# Side-chain swaps in a minibinder against an integron gene cassette protein

The target was a bacterial integron gene cassette protein.

Target sequence: MPIIDESNLLSAEEKETYGKLLKIHGHKHEHFLLEIYEDQGSMDMNDLSYVVIINTKATHIKHQKTKTYRSRAGSGSWLAEFEKDLKNGFFNRT

Starting binder sequence: DVNGLSAEDLFFAFRRAPELNYLPLGETRTRTHDGRRYTVTRNQDGTLAVEFISRDRRGRPYRVVIREIARLVFRAVEIRLLN

Backbone model:
């Protein structure tokens, strides 16, 4: 199943790491649907900056388990959270 | 506010920041968002720059230049009152 990232918000590195995490934890790409969309960005008026914030929605299709992770674009911090959920069995069949 | 400009006055164009990633190197394009015109440039180093005129509550015009300082991170690097 695909990664749906119409706005090109994930880096190639993040996509590659996602695929590796799936393999390490015994999953195939077709087990998961990954949907990426922009949340409202983060503005900091002290340093006059704007940072794109993304939502990464991961669904185990067969088990119908879904989790959404919020992160700064390009940070990859959602991958650590996703791996924790893989390890902790969040996406396992009830 | 900075110089009487709100966060929205500075960053109104950036709700579509990922869209800007497709601009070819060295190109400049003019866009409009909610009736507000801005110019976006993809510099040769691959970074984006956005510039426009923004007005404070008294109608005073400022030139605003915003630069991409890291992937999908933007900073207002010039806010200059125009005469």
């Amino acid at each position: 199943m695909p990664i749906i990232d119409e706005s090109n918000l994930l880096s190639a590195e993040e996509k590659e790491t996602y695929g590796k995490l799936l393999k390490i934890h015994g999953h195939k790409h077709e087990h998961f649907l990954l949907e990426i969309y922009e949340d409202q960005g983060s503005m900091d008026m002290n340093d006059l900056s704007y940072v794109v914030i993304i939502n990464t929605k991961a669904t185990h299709i067969k088990h119908q388990k879904t989790k959404t992770y919020r992160s700064r674009a390009g940070s990859g911090s959602w991958l650590a959270e996703f791996e924790k959920d893989l390890k902790n069995g969040f996406f396992n069949r009830t | 506010d900075v110089n009487g400009l709100s966060a929205e006055d500075l960053f109104f164009a950036f709700r579509r920041a990922p869209e800007l990633n497709y601009l070819p190197l060295g190109e400049t394009r003019t866009r409009t968002h909610d009736g507000r015109r801005y110019t976006v440039t993809r510099n040769q180093d691959g970074t984006l720059a956005v510039e426009f005129i923004s007005r404070d509550r008294r109608g005073r015009p400022y030139r605003v230049v915003i630069r991409e300082i890291a992937r999908l991170v933007f900073r207002a690097v010039e806010i200059r009152l125009l005469n």

All structures and binding outcomes were predicted by computation, and none was measured experimentally.

## Round 1: S6E and F74D

Swapping loop residue Ser6 for glutamate and Phe74 in strand 5 for aspartate ranked far lower than the starting binder. Ser6 had only grazed target Met45, whereas Phe74 had packed against target Tyr50 and shared a backbone hydrogen bond with it. The variant could not be placed reliably, and the two swaps' effects were not separated.

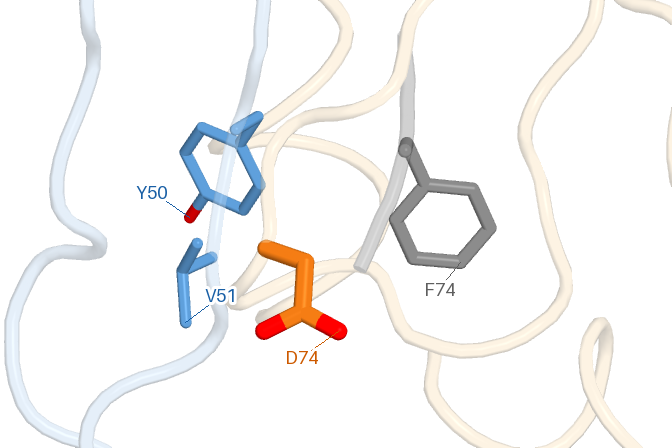
F74D overlaid on the earlier pose, with the old side chain gray, the new one orange, and target Tyr50 and Val51 blue. Dashes in these pictures mark polar contacts in a single prediction; the description keeps to bonds found in a majority of the models.

## Round 2: F74A

F74A alone was expected to reduce affinity greatly, and no dependable complex emerged. Alanine can make the same backbone hydrogen bonds as phenylalanine, so the likely cost was losing the ring against target Tyr50.

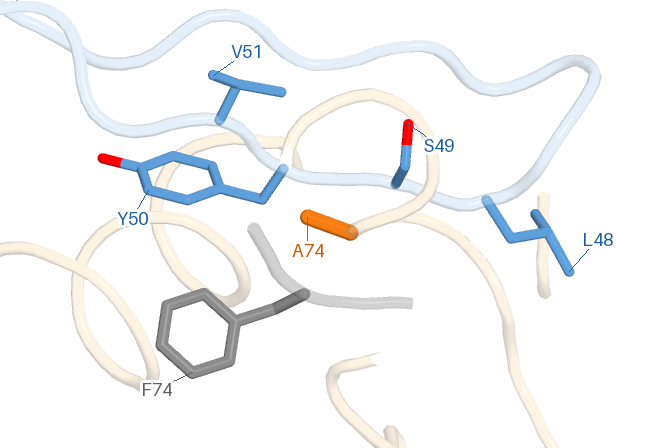
F74A overlaid on the earlier pose, beside target Leu48 through Val51.

## Round 3: V73A

V73A, in strand 5, ranked higher and became the current lead. Valine had rested on target Val51, while alanine only brushed it and Tyr50. Helix 1 contacts also shifted: binder Phe14 gained target Met43 and Leu48, binder Phe11 traded target Leu48 and Ser49 for Gln40, and binder Ala7 lost target Met43. This repacking may have mattered more than alanine itself.

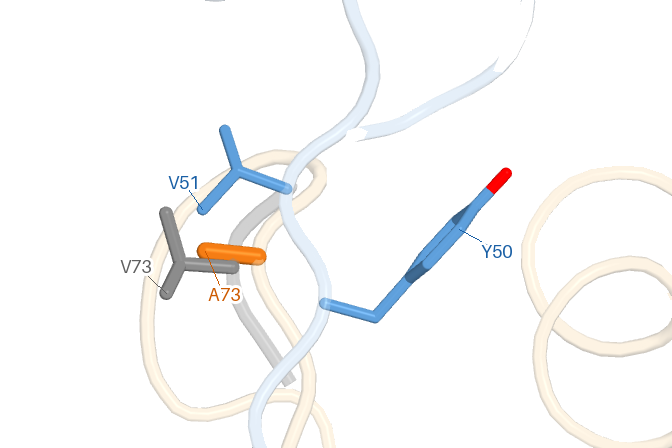
V73A beside target Tyr50 and Val51.

## Round 4: P18R

Predicted binding improved with P18R in helix 1, and the swap was carried forward. Proline had lain against target Tyr50 and Val52. Arginine kept the Val52 contact and formed a salt bridge with target Glu38, suggesting that its long stem and positive tip suited this partly nonpolar, partly acidic patch. Binder Ala73 and Phe74 also gained packing against target Val51 and Tyr50, respectively.

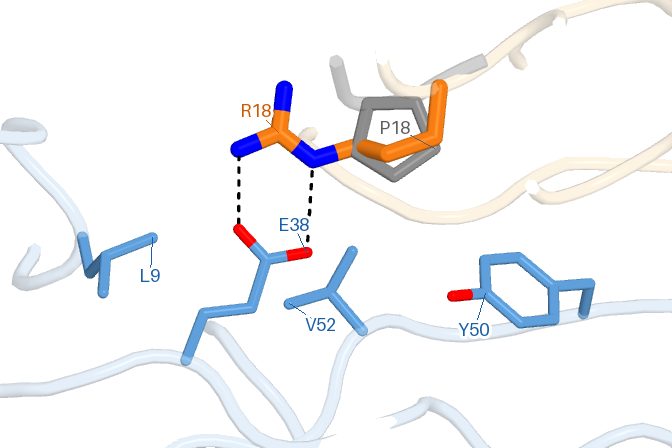
P18R among target Leu9, Glu38, Tyr50 and Val52.

## Round 5: Y38F and A73V

Y38F in strand 2, together with the reversal A73V, was superior by the score, and both entered the current lead. Neither ring at binder position 38 touched the target consistently, and restored Val73 met target Val51, as alanine by then did. Binder Arg71 lost its hydrogen bond to the backbone of target Leu9. These contacts did not explain the gain, and neither swap could be credited alone.

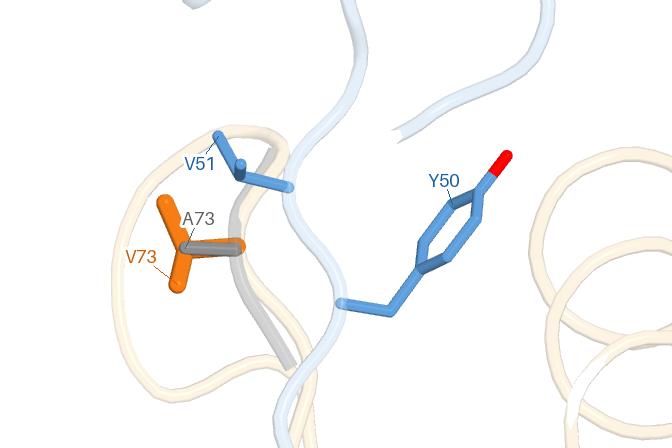
A73V beside target Tyr50 and Val51.

## Round 6: F14K and F74L

Combining F14K in helix 1 with F74L sharply reduced predicted binding and left the binder's placement uncertain. Phe14 had contacted target Met43, Leu48, Ser49 and Tyr50. Putting a charge on that largely nonpolar surface, removing the Phe74 ring from target Tyr50, or both could have been responsible.

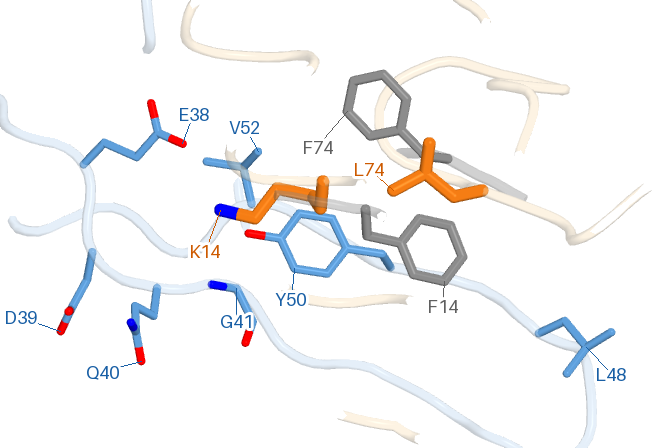
F14K and F74L overlaid on the earlier pose, near target Glu38, Leu48, Tyr50 and Val52.

## Round 7: A76D

A76D, in strand 5, was far inferior by the score and gave no reliable bound arrangement. Ala76 had shared a backbone hydrogen bond with target Leu48. Aspartate favors strands poorly, and its charge may have been unwelcome beside leucine.

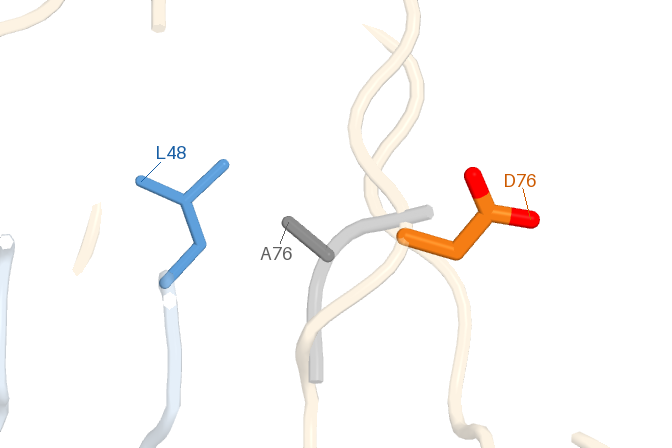
A76D overlaid on the earlier pose, beside target Leu48.

## Round 8: R71V and R75K

The loop swap R71V and the strand 5 swap R75K together ranked far lower. Arg71 had hydrogen-bonded to the backbone of target Asn8, while valine merely skimmed target Ala73. Arg75 had made little contact, but lysine gained a salt bridge with target Asp47 and a hydrogen bond to its backbone. Losing Arg71 may have outweighed those additions, though neither swap was tested alone.

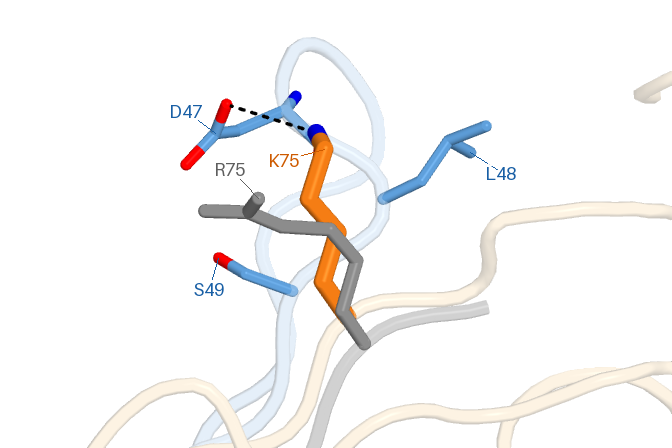
R75K beside target Asp47, Leu48 and Ser49.

## Round 9: F11Y and F14Y

Adding hydroxyls to two helix 1 rings, through F11Y and F14Y, was expected to reduce affinity markedly. Tyr11 kept target Met43 and Tyr50 but lost Gln40. Tyr14 left target Met43, Leu48 and Ser49, lying instead against Glu38, Tyr50 and Val52 and hydrogen-bonding to Glu38.

Binder Arg18 lost its salt bridge to that glutamate, and binder Arg15 lost its contacts with target Tyr50. New contacts from binder Leu5, Leu10 and Arg18 apparently did not compensate.

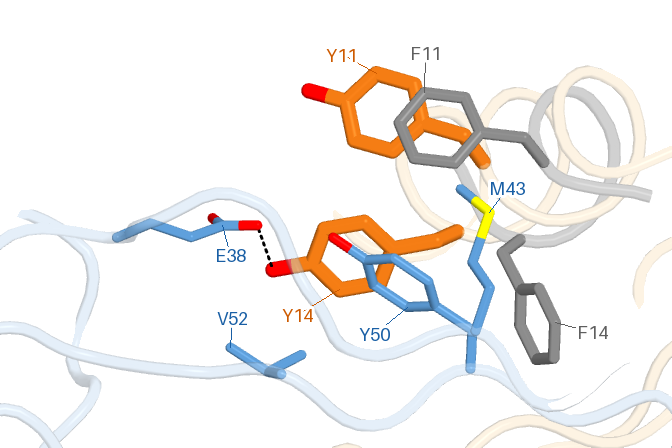
F14Y and F11Y near target Glu38, Met43, Tyr50 and Val52, with the old binder overlaid on the new pose.

## Round 10: F74V

With F74V, predicted binding fell steeply, and the modelled complex was unreliable. Valine is nonpolar and suits strands, so those properties alone seemed unable to replace a broad ring against target Tyr50.

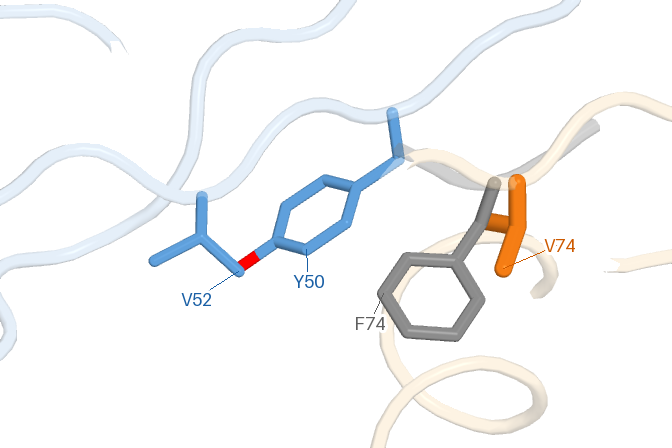
F74V beside target Tyr50 and Val52.

## Round 11: F74S

F74S ranked far below the current lead, with no well-defined placement. Small, polar serine presumably left target Tyr50 without its packing partner, consistent with the alanine and valine results.

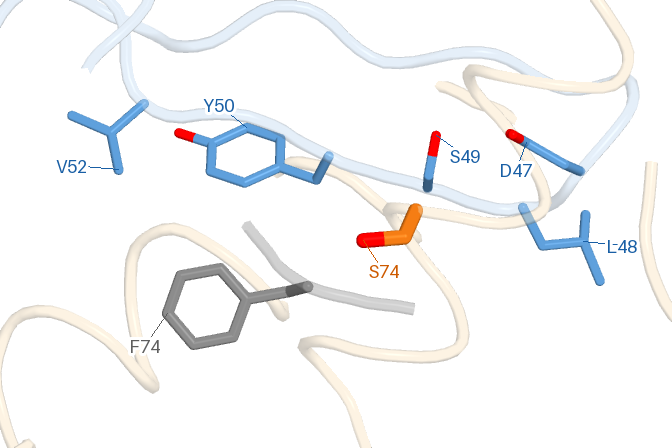
F74S overlaid on the earlier pose, near target Asp47 through Tyr50 and Val52.

## Round 12: F11Y and A76I

Predicted binding was essentially unchanged by F11Y with A76I, and neither was kept. Tyr11 retained target Met43 and Tyr50 and exchanged Gln40 for Gly41, hydrogen-bonding to its backbone. Ile76 preserved the backbone bond to target Leu48 and added packing there, while binder Arg15 lost its salt bridge with target Glu38. Tolerance of Tyr11 here pointed to F14Y as the likelier problem in round 9.

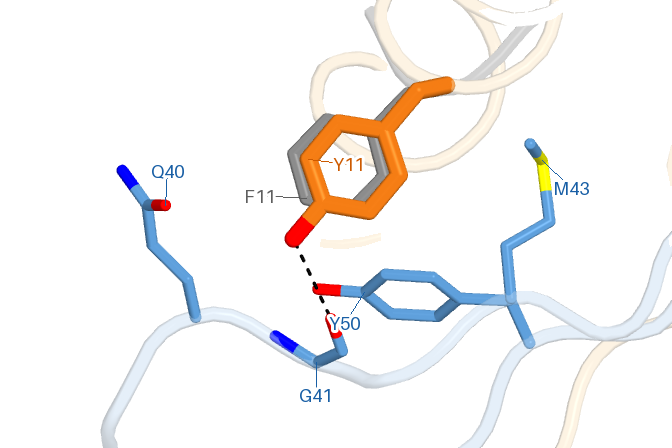
F11Y among target Gln40, Gly41, Met43 and Tyr50.

## Round 13: R71N and F74I

The pair R71N and F74I was much inferior by the score and yielded no trustworthy complex. Asparagine may have been too short to reach the backbone of target Asn8, and isoleucine offered no ring to target Tyr50. Either loss could have contributed.

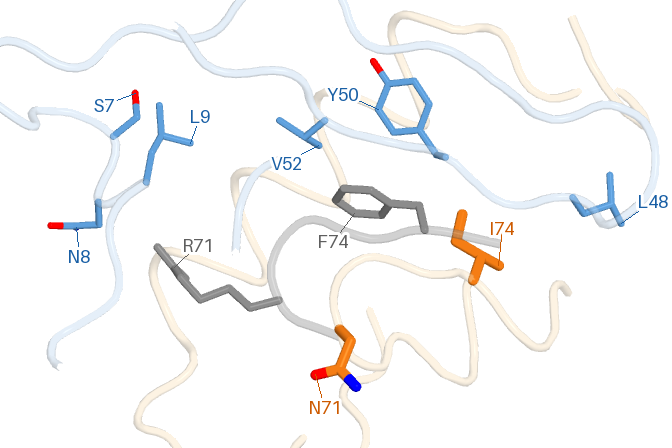
F74I and R71N near target Asn8, Leu9, Tyr50 and Val52.

## Round 14: F14L

A large reduction in affinity was predicted for F14L, whose binding geometry remained unresolved. Leucine preserved nonpolar character but probably could not span target Met43, Leu48, Ser49 and Tyr50 as phenylalanine had.

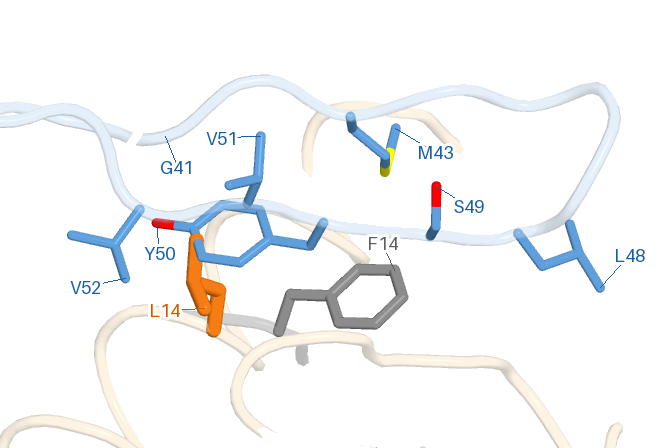
F14L overlaid on the earlier pose, near target Met43, Leu48, Ser49 and Tyr50.

## Round 15: A76W

A76W ranked far lower and could not be positioned with confidence. Since isoleucine had been accommodated alongside F11Y, the much bulkier tryptophan may have crowded the backbone pairing with target Leu48.

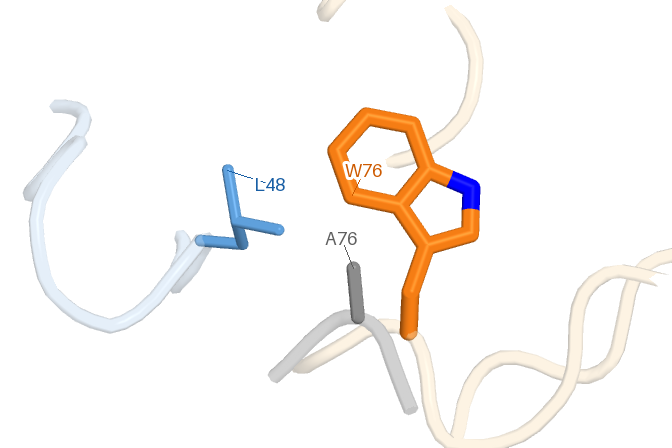
A76W beside target Leu48.

## Round 16: L10E and L72V

L10E in helix 1 and L72V in the loop before strand 5 greatly reduced predicted binding, leaving no dependable new contacts to inspect. Leu10 had nestled against target Met43 and Met45. Leu72 had touched target Leu9, Val52 and Ala73 and shared a backbone hydrogen bond with Val52. Both the added charge and the shortened side chain were plausible costs.

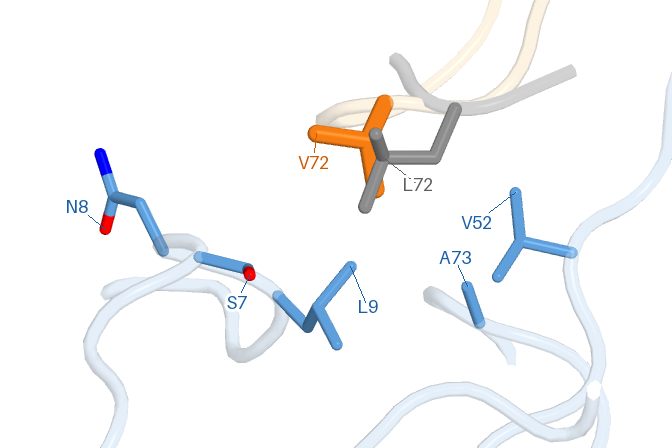
L72V near target Leu9, Val52 and Ala73.

## Round 17: V73R

V73R ranked about level with the current lead and was not adopted. Arginine maintained the packing against target Val51, although it came near the like charge of target Arg72. This binder position appeared tolerant of quite different side chains.

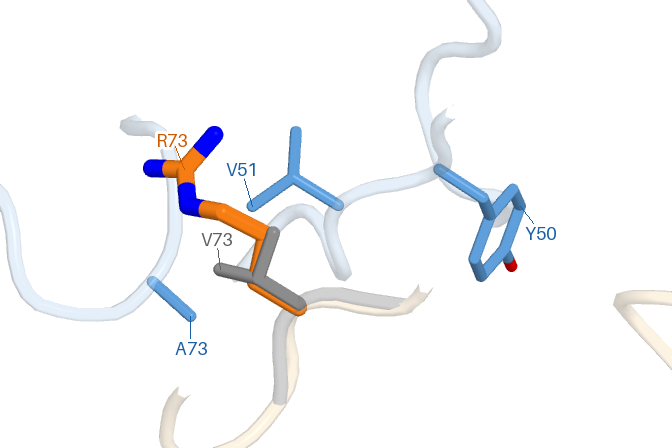
V73R beside target Tyr50, Val51 and Ala73.

## Round 18: L10D

On its own, L10D was far inferior by the score, and its placement was uncertain. A short, charged side chain was probably a poor substitute for leucine against target Met43 and Met45, where it would give up water without gaining a charged partner.

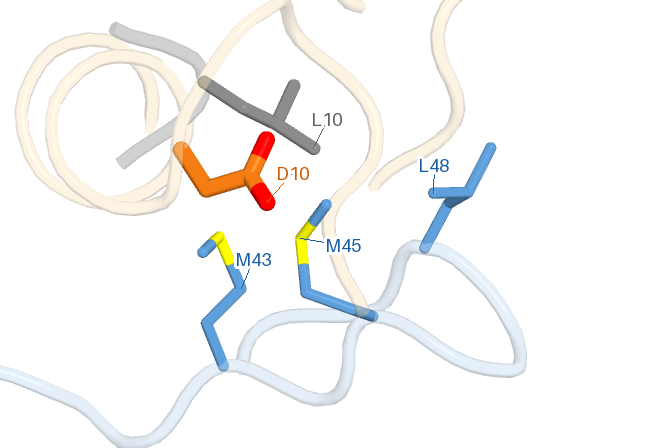
L10D overlaid on the earlier pose, near target Met43, Met45 and Leu48.

## Round 19: L10R and R15P

Two helix 1 swaps, L10R and R15P, were expected to reduce affinity severely and produced no convincing complex. Arg15 had formed a salt bridge with target Glu38, lain against Gln40 and Tyr50, and hydrogen-bonded to Tyr50. Proline cannot supply those polar contacts and may have distorted the helix, while Arg10 put a charge at the position facing the target methionines.

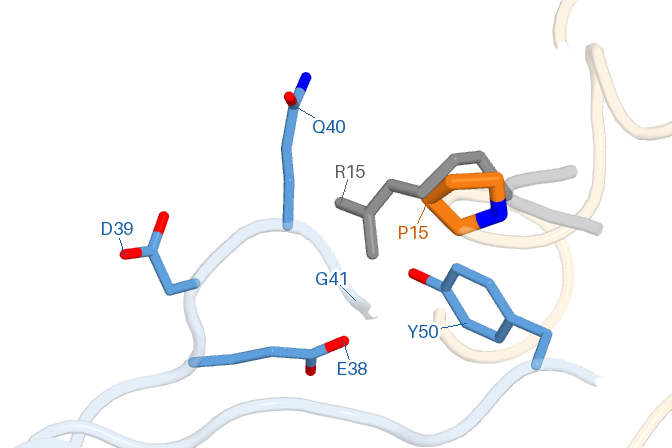
R15P overlaid on the earlier pose, near target Glu38, Gln40 and Tyr50.

## The final design: P18R and Y38F

The best design was the lead from round 5, which ranked far higher than the start. It carried P18R and Y38F, with position 73 back at valine.

Final binder sequence: DVNGLSAEDLFFAFRRARELNYLPLGETRTRTHDGRRFTVTRNQDGTLAVEFISRDRRGRPYRVVIREIARLVFRAVEIRLLN

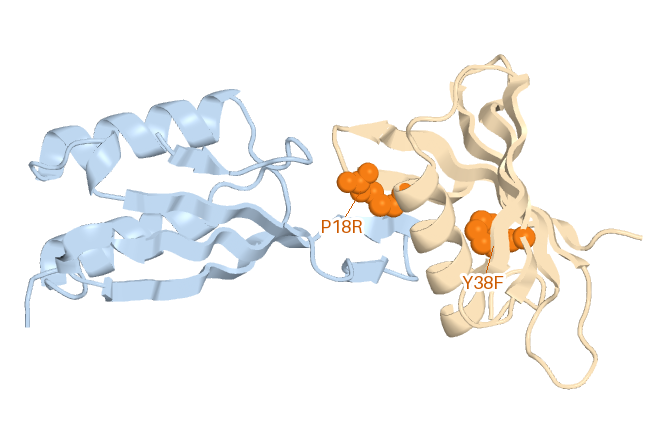
The final complex, with the target pale blue, the binder pale orange and side chains differing from the start as orange spheres.

## What the target wanted from a binder

The predictions favored backbone pairing of binder Leu72, Phe74 and Ala76 with target Val52, Tyr50 and Leu48, supported by nonpolar packing from helix 1. Phenylalanine was preferred at binder positions 14 and 74, around target Tyr50, and leucine at position 10, against the target methionines. Binder position 11 accommodated phenylalanine or, alongside Ile76, tyrosine, and position 73 was permissive.

For polar contacts, the predictions favored arginine at binder position 18, facing target Glu38. They also supported keeping binder Arg15 near Glu38 and binder Arg71 near the backbone of target Asn8, although those two were changed only in paired swaps.

The predicted liabilities were losing the ring at binder position 14 or 74, charge at position 10, and aspartate or tryptophan at position 76. Added hydrogen bonds or salt bridges did not ensure a higher rank when established contacts were lost in exchange.